Client: The target is an HPt domain-containing protein from Pseudoalteromonas: MDISNLDRLQVLNEQVMHELLGDDESEINNFRQQFLQQAKSSLQKIASFYREQQFKQIKDEAHYLKTSAKAIGAERCAYYLQQLEDASLALDKAQCKNHIQSLSNEIKGVFRACSTQK

The starting nanobody is: EVQLVESGGGVVQPGGSLRLSCAASGFLSIFEYSYWYRQAAGIERELIARISSSGKLYYVDSVKGRFTISRDNSENTMYLQMNSLRAEDTGLYYCAKFGYQPGGTRLAIIWGQGTLVTVSS

Predicted complex (target, then binder):
């Protein structure tokens, strides 16, 4: 992982949501909350798949959440989801564990960013 | 799967009118935003109109009062009525949609292929 590239990524790139939804702050918040609900569910599934060494299922779930993360501008989440998808394809259990932990921390970051806004 | 197909483009004189259509072939989620974008030669694609899921409208200043975005009762087709057309309105016009895909588990943005509008005397 290249730490310098990760530093350019935003927890939430608000320009993404503002172009798609404009000034509609209630809808922006609605889609952010839906993402957080999806992320919580996905992380629980991924943790279960990890314990059962079901790497294909980790890959598939990571891919689904990555698409949603990109749509709301959660760039750091999308980065670690890509890393998790790649580690799953490589059957690299140790890297999957590391990326799952990093993903969990970044999801908390998104939650905090959403909580400090109206 | 969902595809968007624009139609109604063509050549028109300044001051004229065109009506663009955007037909969705397939099922879309009920939580969707609909858009018209345009791209003139040498310029980045520009958002010109949006309908929110609740029906709230947005227009870029350059088209306010001249363009009207709408959708029919079926919600499978939306329109862009373009009046008082000017040479600077020439470009490739795209419709787009954003929302949950069928099944409700993933956000997506979907683009049409574009329809050409040429305003020339």
């Amino acid at each position: 992982m290249d730490i310098s590239n990760l530093d350019r990524l935003q927890v939430l790139n608000e320009q993404v949501m503002h172009e798609l939804l404009g000034d509609d702050e209630s809808e922006i918040n609605n889609f952010r909350q839906q993402f957080l609900q999806q992320a919580k569910s996905s992380l629980q599934k991924i943790a279960s798949f990890y314990r059962e060494q079901q790497f294909k299922q980790i890959k598939d779930e990571a891919h689904y959440l990555k698409t949603s993360a990109k749509a709301i501008g959660a760039e750091r989440c999308a980065y670690y989801l890509q890393q998790l998808e790649d580690a799953s394809l490589a059957l690299d259990k140790a890297q999957c564990k590391n990326h799952i932990q990093s993903l969990s921390n970044e999801i908390k970051g998104v939650f905090r960013a959403c909580s400090t806004q109206k | 799967e969902v595809q968007l197909v624009e139609s109604g483009g063509g050549v028109v004189q300044p001051g004229g009118s065109l009506r663009l259509s955007c037909a969705a072939s397939g099922f879309l989620s009920i939580f969707e935003y609909s858009y018209w974008y345009r791209q003139a030669a040498g310029i980045e694609r520009e958002l010109i109109a949006r309908i929110s899921s609740s029906g709230k409208l947005y227009y870029v200043d350059s088209v306010k009062g001249r363009f009207t975005i709408s959708r029919d009762n079926s919600e499978n087709t939306m329109y862009l009525q373009m009046n008082s057309l000017r040479a600077e309105d020439t470009g490739l016009y795209y419709c787009a949609k954003f929302g949950y895909q069928p099944g409700g588990t993933r956000l997506a943005i979907i683009w049409g292929q574009g329809t050409l509008v040429t305003v020339s005397s």

Consultant: All structures and binding outcomes here are computed predictions, not measurements.

Client: Numbering each chain sequentially, the first variant is L28→T in the binder's CDR1, where the leucine has no consistent target contact. How does predicted affinity respond?

Consultant: It holds steady. Threonine makes no lasting contact either, which probably explains the indifference. The starting design remains the baseline.

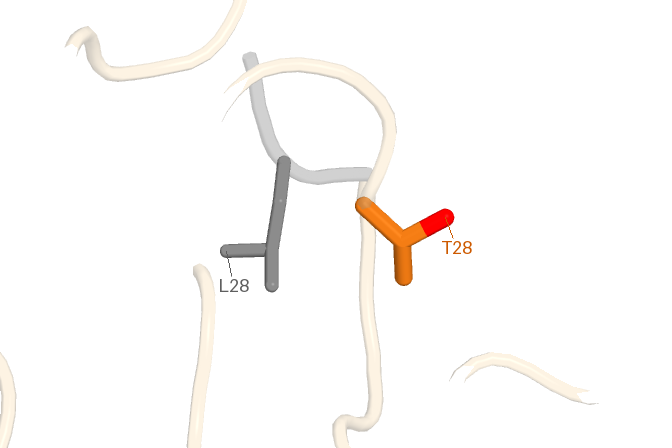
L28→T, with the old binder laid onto the new pose, the old side chain gray and the new orange; target residues, blue in close-ups, are too distant to draw here. Throughout, dashed lines are the polar contacts of just the one model drawn; the text goes by what most predictions agree on, which may be fewer bonds.

Client: Binder R50, in CDR2, hydrogen-bonds to the backbone of target E19. True or false: R50→H boosts predicted affinity.

Consultant: False; it goes down, and the binder can't be placed with confidence. Histidine may be too short to reach the backbone as arginine does. R50 stays.

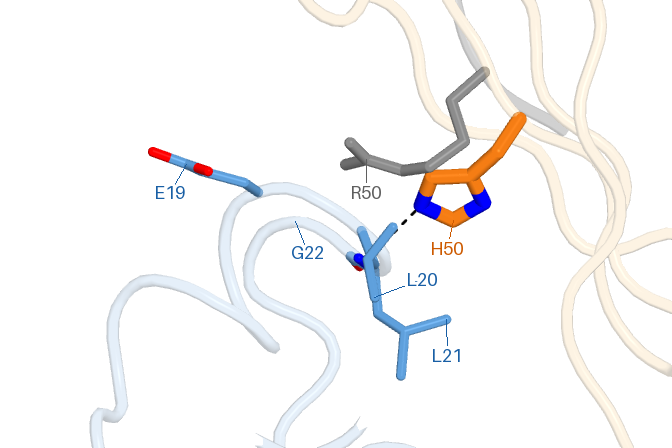
R50→H beside target E19, L20, L21 and G22.

Client: In CDR3, R106 rests against target Y64. Up, down or flat: where does R106→Y take modelled binding?

Consultant: Up. Tyrosine keeps that contact, also packs against target Q38 and L65, and hydrogen-bonds to target E61. The site seems to suit a broad ring with a polar tip. This variant becomes the baseline.

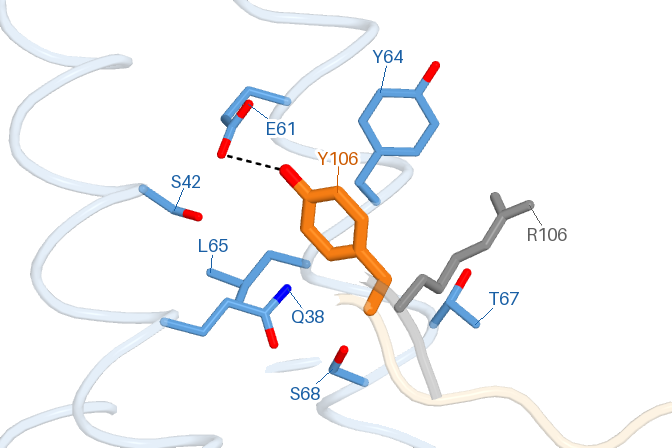
R106→Y among target residues including Q38, E61, Y64 and L65.

Client: Y106→K replaces that tyrosine, which touches target Q38, E61, Y64 and L65. Is it a predicted gain, a loss or neutral?

Consultant: A loss, with no reliable pose to inspect. Lysine could in principle pair with target E61, but a flexible, charged chain is probably a poor substitute for the ring. Y106 is kept.

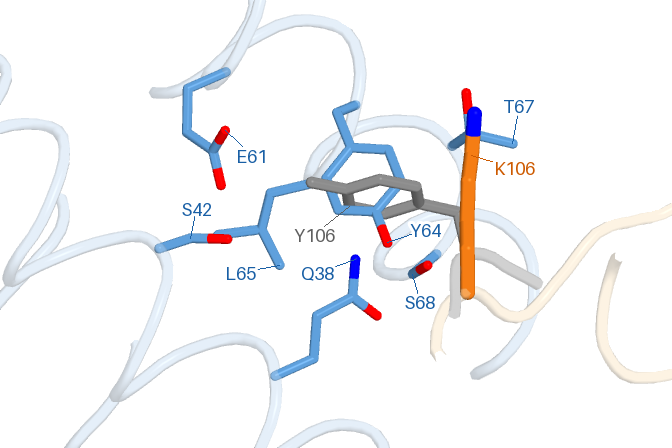
Y106→K near target Q38, E61, Y64 and L65.

Client: CDR1's Y35 lies against target L20 and hydrogen-bonds to its backbone. What would you expect Y35→H to do to binding?

Consultant: Probably weaken it. The complex is too uncertain to read contacts from, though a smaller, more polar ring is plausibly a worse neighbour for leucine. The baseline keeps Y35.

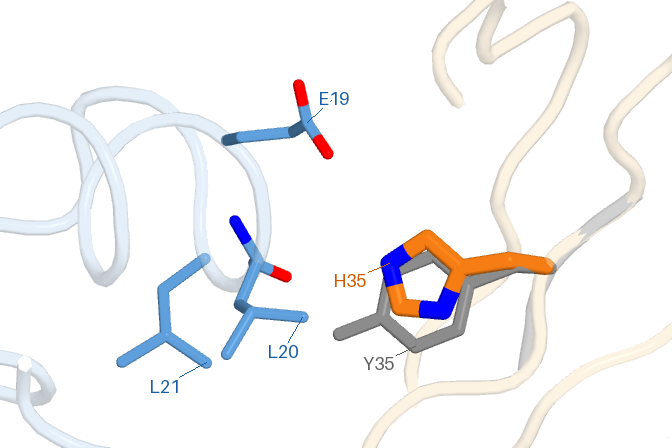
Y35→H laid onto the baseline's pose, with target E19, L20 and L21.

Client: Y35→K puts lysine at that same contact with target L20. Describe the effect on predicted affinity.

Consultant: It falls sharply, and no dependable binding arrangement emerges. A charge pressed against a nonpolar side chain gives up water with little in return, which may be the cost here. The change is dropped.

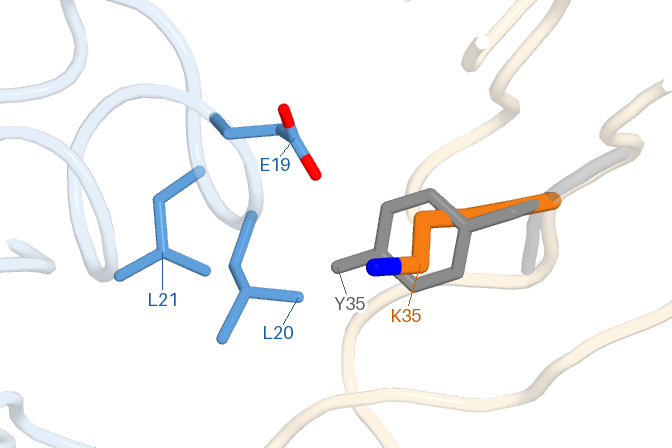
Y35→K superimposed on the baseline's pose, beside target E19, L20 and L21.

Client: True or false: Y35→L, again replacing the tyrosine on target L20, raises predicted affinity.

Consultant: False; it stays about level. Leucine only grazes L20, and the binder shifts. Binder Y37 and R50 lose their hydrogen bonds to target E19, as does binder Y100 to target Q34, and binder E44 comes near the like-charged E19. In exchange, binder Y33 bonds to target E27 and binder Y37 to the L20 backbone. These effects seem to cancel, and the baseline stands.

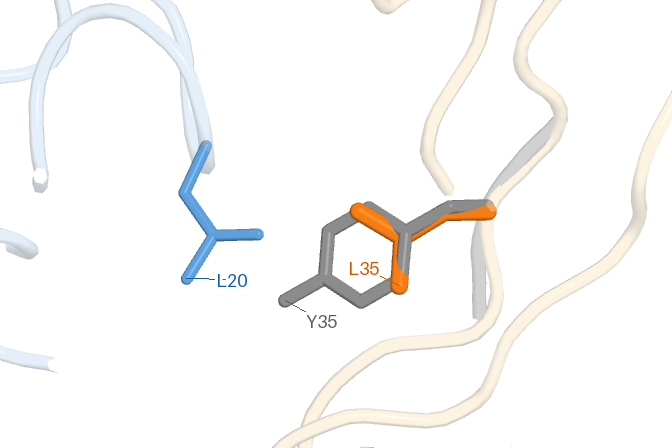
Y35→L with target L20, the old binder laid onto the new pose.

Client: And Y35→I, at that same L20 contact: is modelled binding up, down or flat?

Consultant: Flat. Isoleucine brushes target L20 and L21, the same hydrogen bonds are traded as with leucine, and binder Y33 packs against target E27. The tyrosine's hydroxyl appears dispensable if the replacement is hydrophobic. Y35 remains in the baseline.

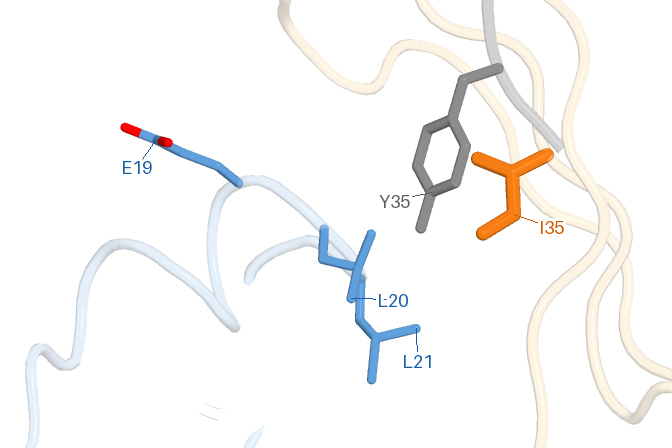
Y35→I next to target E19, L20 and L21.

Client: CDR3's L107 sits against target F31 and S68, and its backbone hydrogen-bonds to S68. Label L107→T a predicted gain, loss or neutral.

Consultant: Loss. Threonine gives up those contacts and only skims target T67. Binder Y33 gains a hydrogen bond to target D24, but the small, polar threonine probably leaves too much nonpolar surface uncovered. The change isn't kept.

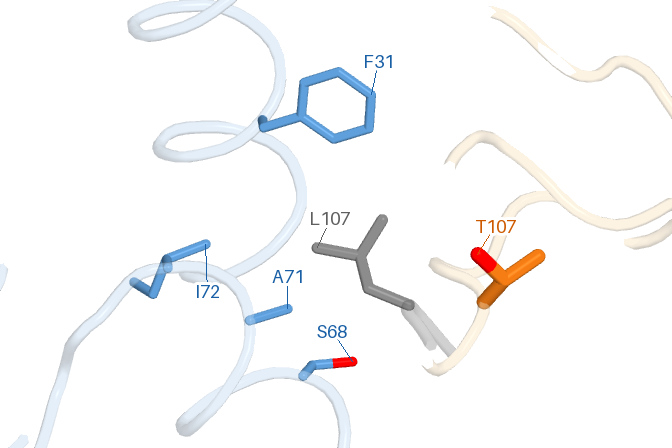
L107→T with target F31, S68, A71 and I72.

Client: The binder's own F31, in CDR1, has no stable contact with the target. What do you expect F31→P to do to binding, if anything?

Consultant: Probably strengthen it. The proline settles against target F31, and binder L107 gains contact with target A71. Proline restricts the backbone, so it may hold the loop in a shape that fits better. P31 joins Y106 in the baseline.

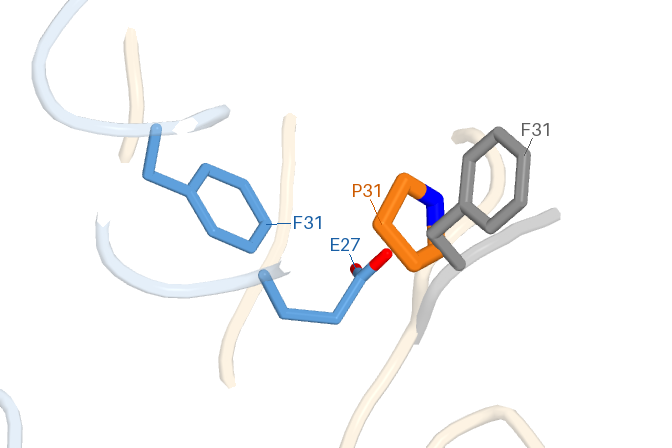
Binder F31→P beside target E27 and F31.

Client: Binder L107 now touches target F31, S68 and A71, and keeps its backbone bond to S68. What happens to predicted affinity with L107→F?

Consultant: It rises greatly. Phenylalanine retains those partners and reaches target F35 and I72, while its backbone hydrogen-bonds to target T67 and S68. Binder Y106 also gains a bond to target S42, and binder Y37 packs against target E19. The larger ring likely fills a hydrophobic pocket between helices that leucine only partly occupies. F107 is carried forward.

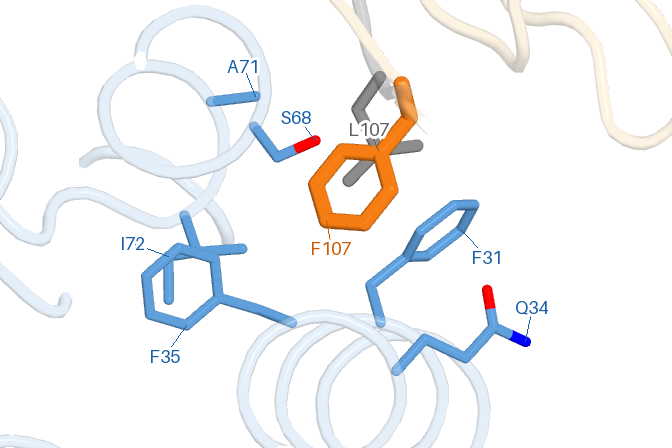
L107→F among target F31, Q34, F35, S68, A71 and I72.

Client: Binder Y106 now hydrogen-bonds to target Q38, S42 and E61, and lies against Q38, Y64 and L65. True or false: Y106→I improves predicted affinity.

Consultant: False; it drops. Isoleucine still touches target Q38 and Y64, but its side chain cannot hydrogen-bond, which likely contributes. Binder F107 also loses its backbone bond to target T67, although binder Y33 gains a bond to target D24. Y106 stays.

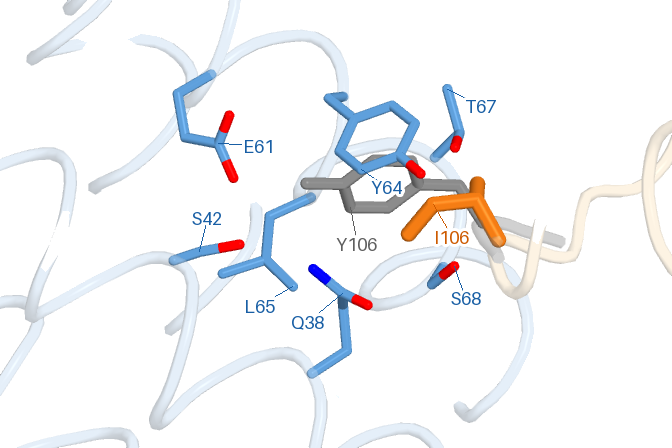
Y106→I with target Q38, S42, E61, Y64 and L65.

Client: F98, in CDR3, contacts target M17, L20, L21, F31 and A71. Does F98→N send modelled binding up, down or leave it flat?

Consultant: Down, by a lot. There is no trustworthy pose, but all five partners are nonpolar, and a small polar amide is presumably ill suited to lying among them. The baseline keeps F98.

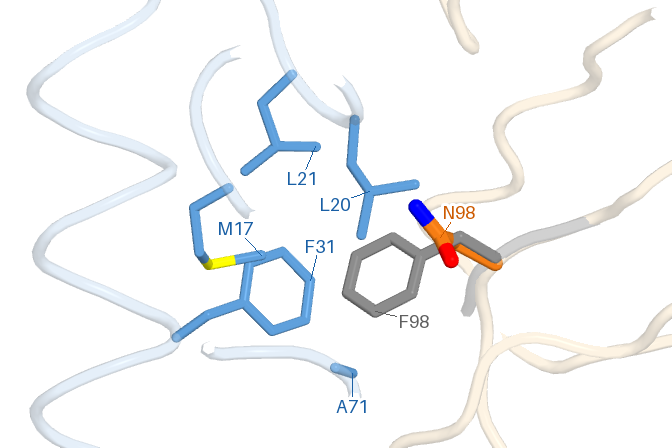
F98→N laid onto the baseline's pose, with target M17, L20, L21, F31 and A71.

Client: Binder Y35 still packs against target L20 and bonds to its backbone. Is Y35→N a gain, a loss or neutral in the predictions?

Consultant: A large loss. Asparagine finds no steady contact, and the binder moves. Binder P31 leaves target F31, binder Y37 loses its bond to target E19, and binder Y33 trades target L21 for E27 and F31. Taken with the other changes here, this suggests that position 35 needs hydrophobic bulk. The baseline is unchanged.

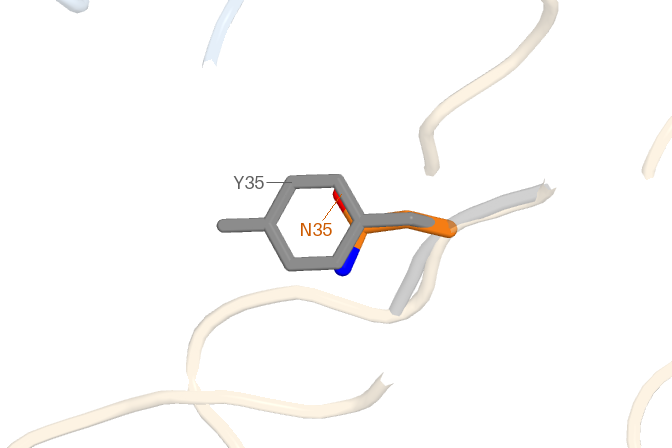
Y35→N, with the old binder laid onto the new pose and no target residue near enough to draw.

Client: What would you expect from Y106→P, replacing the binder tyrosine that engages target Q38, S42, E61, Y64 and L65?

Consultant: Probably weaker binding. Proline retains only the Y64 contact, and binder F107 loses its backbone bond to target T67. Proline lacks tyrosine's reach and hydroxyl, and may also constrain the loop awkwardly. It isn't adopted.

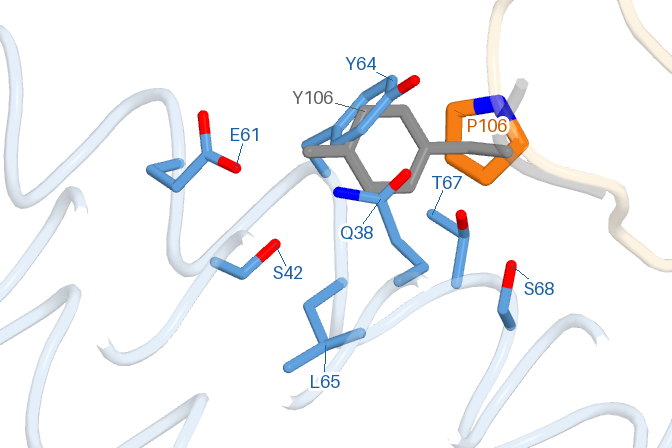
Y106→P alongside target Q38, S42, E61, Y64 and T67.

Client: Y106→L replaces the same tyrosine, with the same five partners. Describe the effect on predicted affinity.

Consultant: It falls. Leucine touches only target Y64. Binder F107 loses its backbone bond to target T67 and the one to the S68 backbone, and binder Y37 no longer packs against target E19, though binder Y33 bonds to target D24. Hydrophobicity alone seems insufficient here, so Y106 stays.

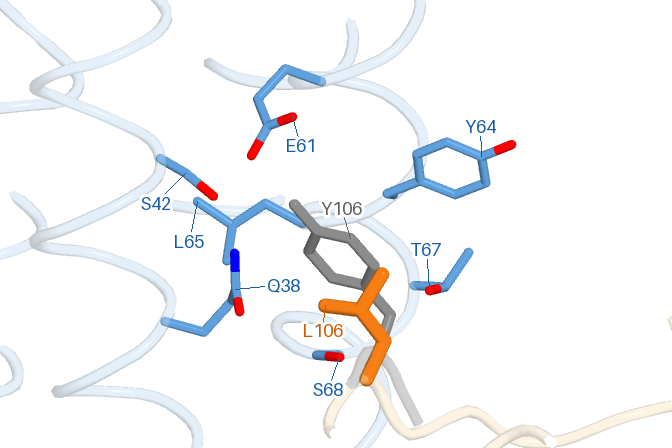
Y106→L with target Q38, E61, Y64, T67 and S68.

Client: True or false: F98→L, at the binder's contact with target M17, L20, L21, F31 and A71, boosts predicted affinity.

Consultant: False; it stays roughly level. Leucine keeps only target F31, while binder Y33 gains packing there and a hydrogen bond to target E27. The contacts don't fully explain why so little is lost, but staying nonpolar, with help from Y33, may suffice. F98 is retained.

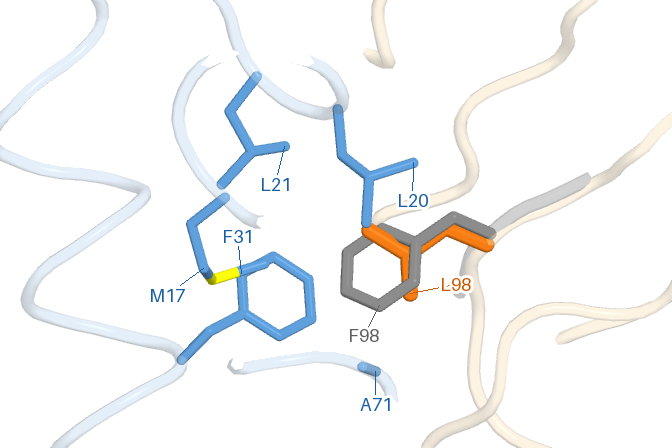
F98→L amid target M17, L20, L21, F31 and A71.

Client: Which design comes out best overall?

Consultant: F31→P/R106→Y/L107→F, which has a confidently modelled interface and is predicted to bind far better than the start: EVQLVESGGGVVQPGGSLRLSCAASGFLSIPEYSYWYRQAAGIERELIARISSSGKLYYVDSVKGRFTISRDNSENTMYLQMNSLRAEDTGLYYCAKFGYQPGGTYFAIIWGQGTLVTVSS

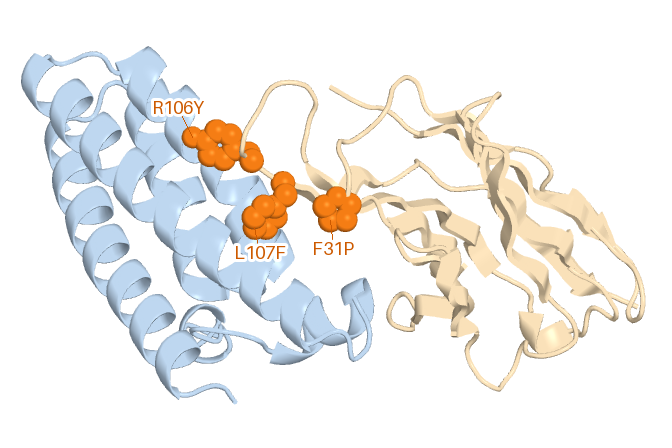
The whole final complex, with the target pale blue, the binder pale orange and the side chains of F31→P/R106→Y/L107→F as orange spheres.

Client: What does this target want from a binder?

Consultant: The predictions favor two adjacent aromatics in CDR3. At 107, phenylalanine fits the hydrophobic patch of target F31, F35, A71 and I72. At 106, tyrosine beats every alternative tried, apparently by combining packing against target Y64 and L65 with hydrogen bonds to Q38, S42 and E61.

Around target L20 and L21, they favor hydrophobic side chains at binder 35 and 98: tyrosine, leucine or isoleucine at 35, and phenylalanine or leucine at 98. They also prefer proline to phenylalanine at binder 31, against target F31, and arginine to histidine at 50, which joins binder Y37 in bonding to target E19.

They argue against asparagine at 35 or 98, lysine or histidine at 35, a small polar residue such as threonine at 107, and giving up the tyrosine at 106.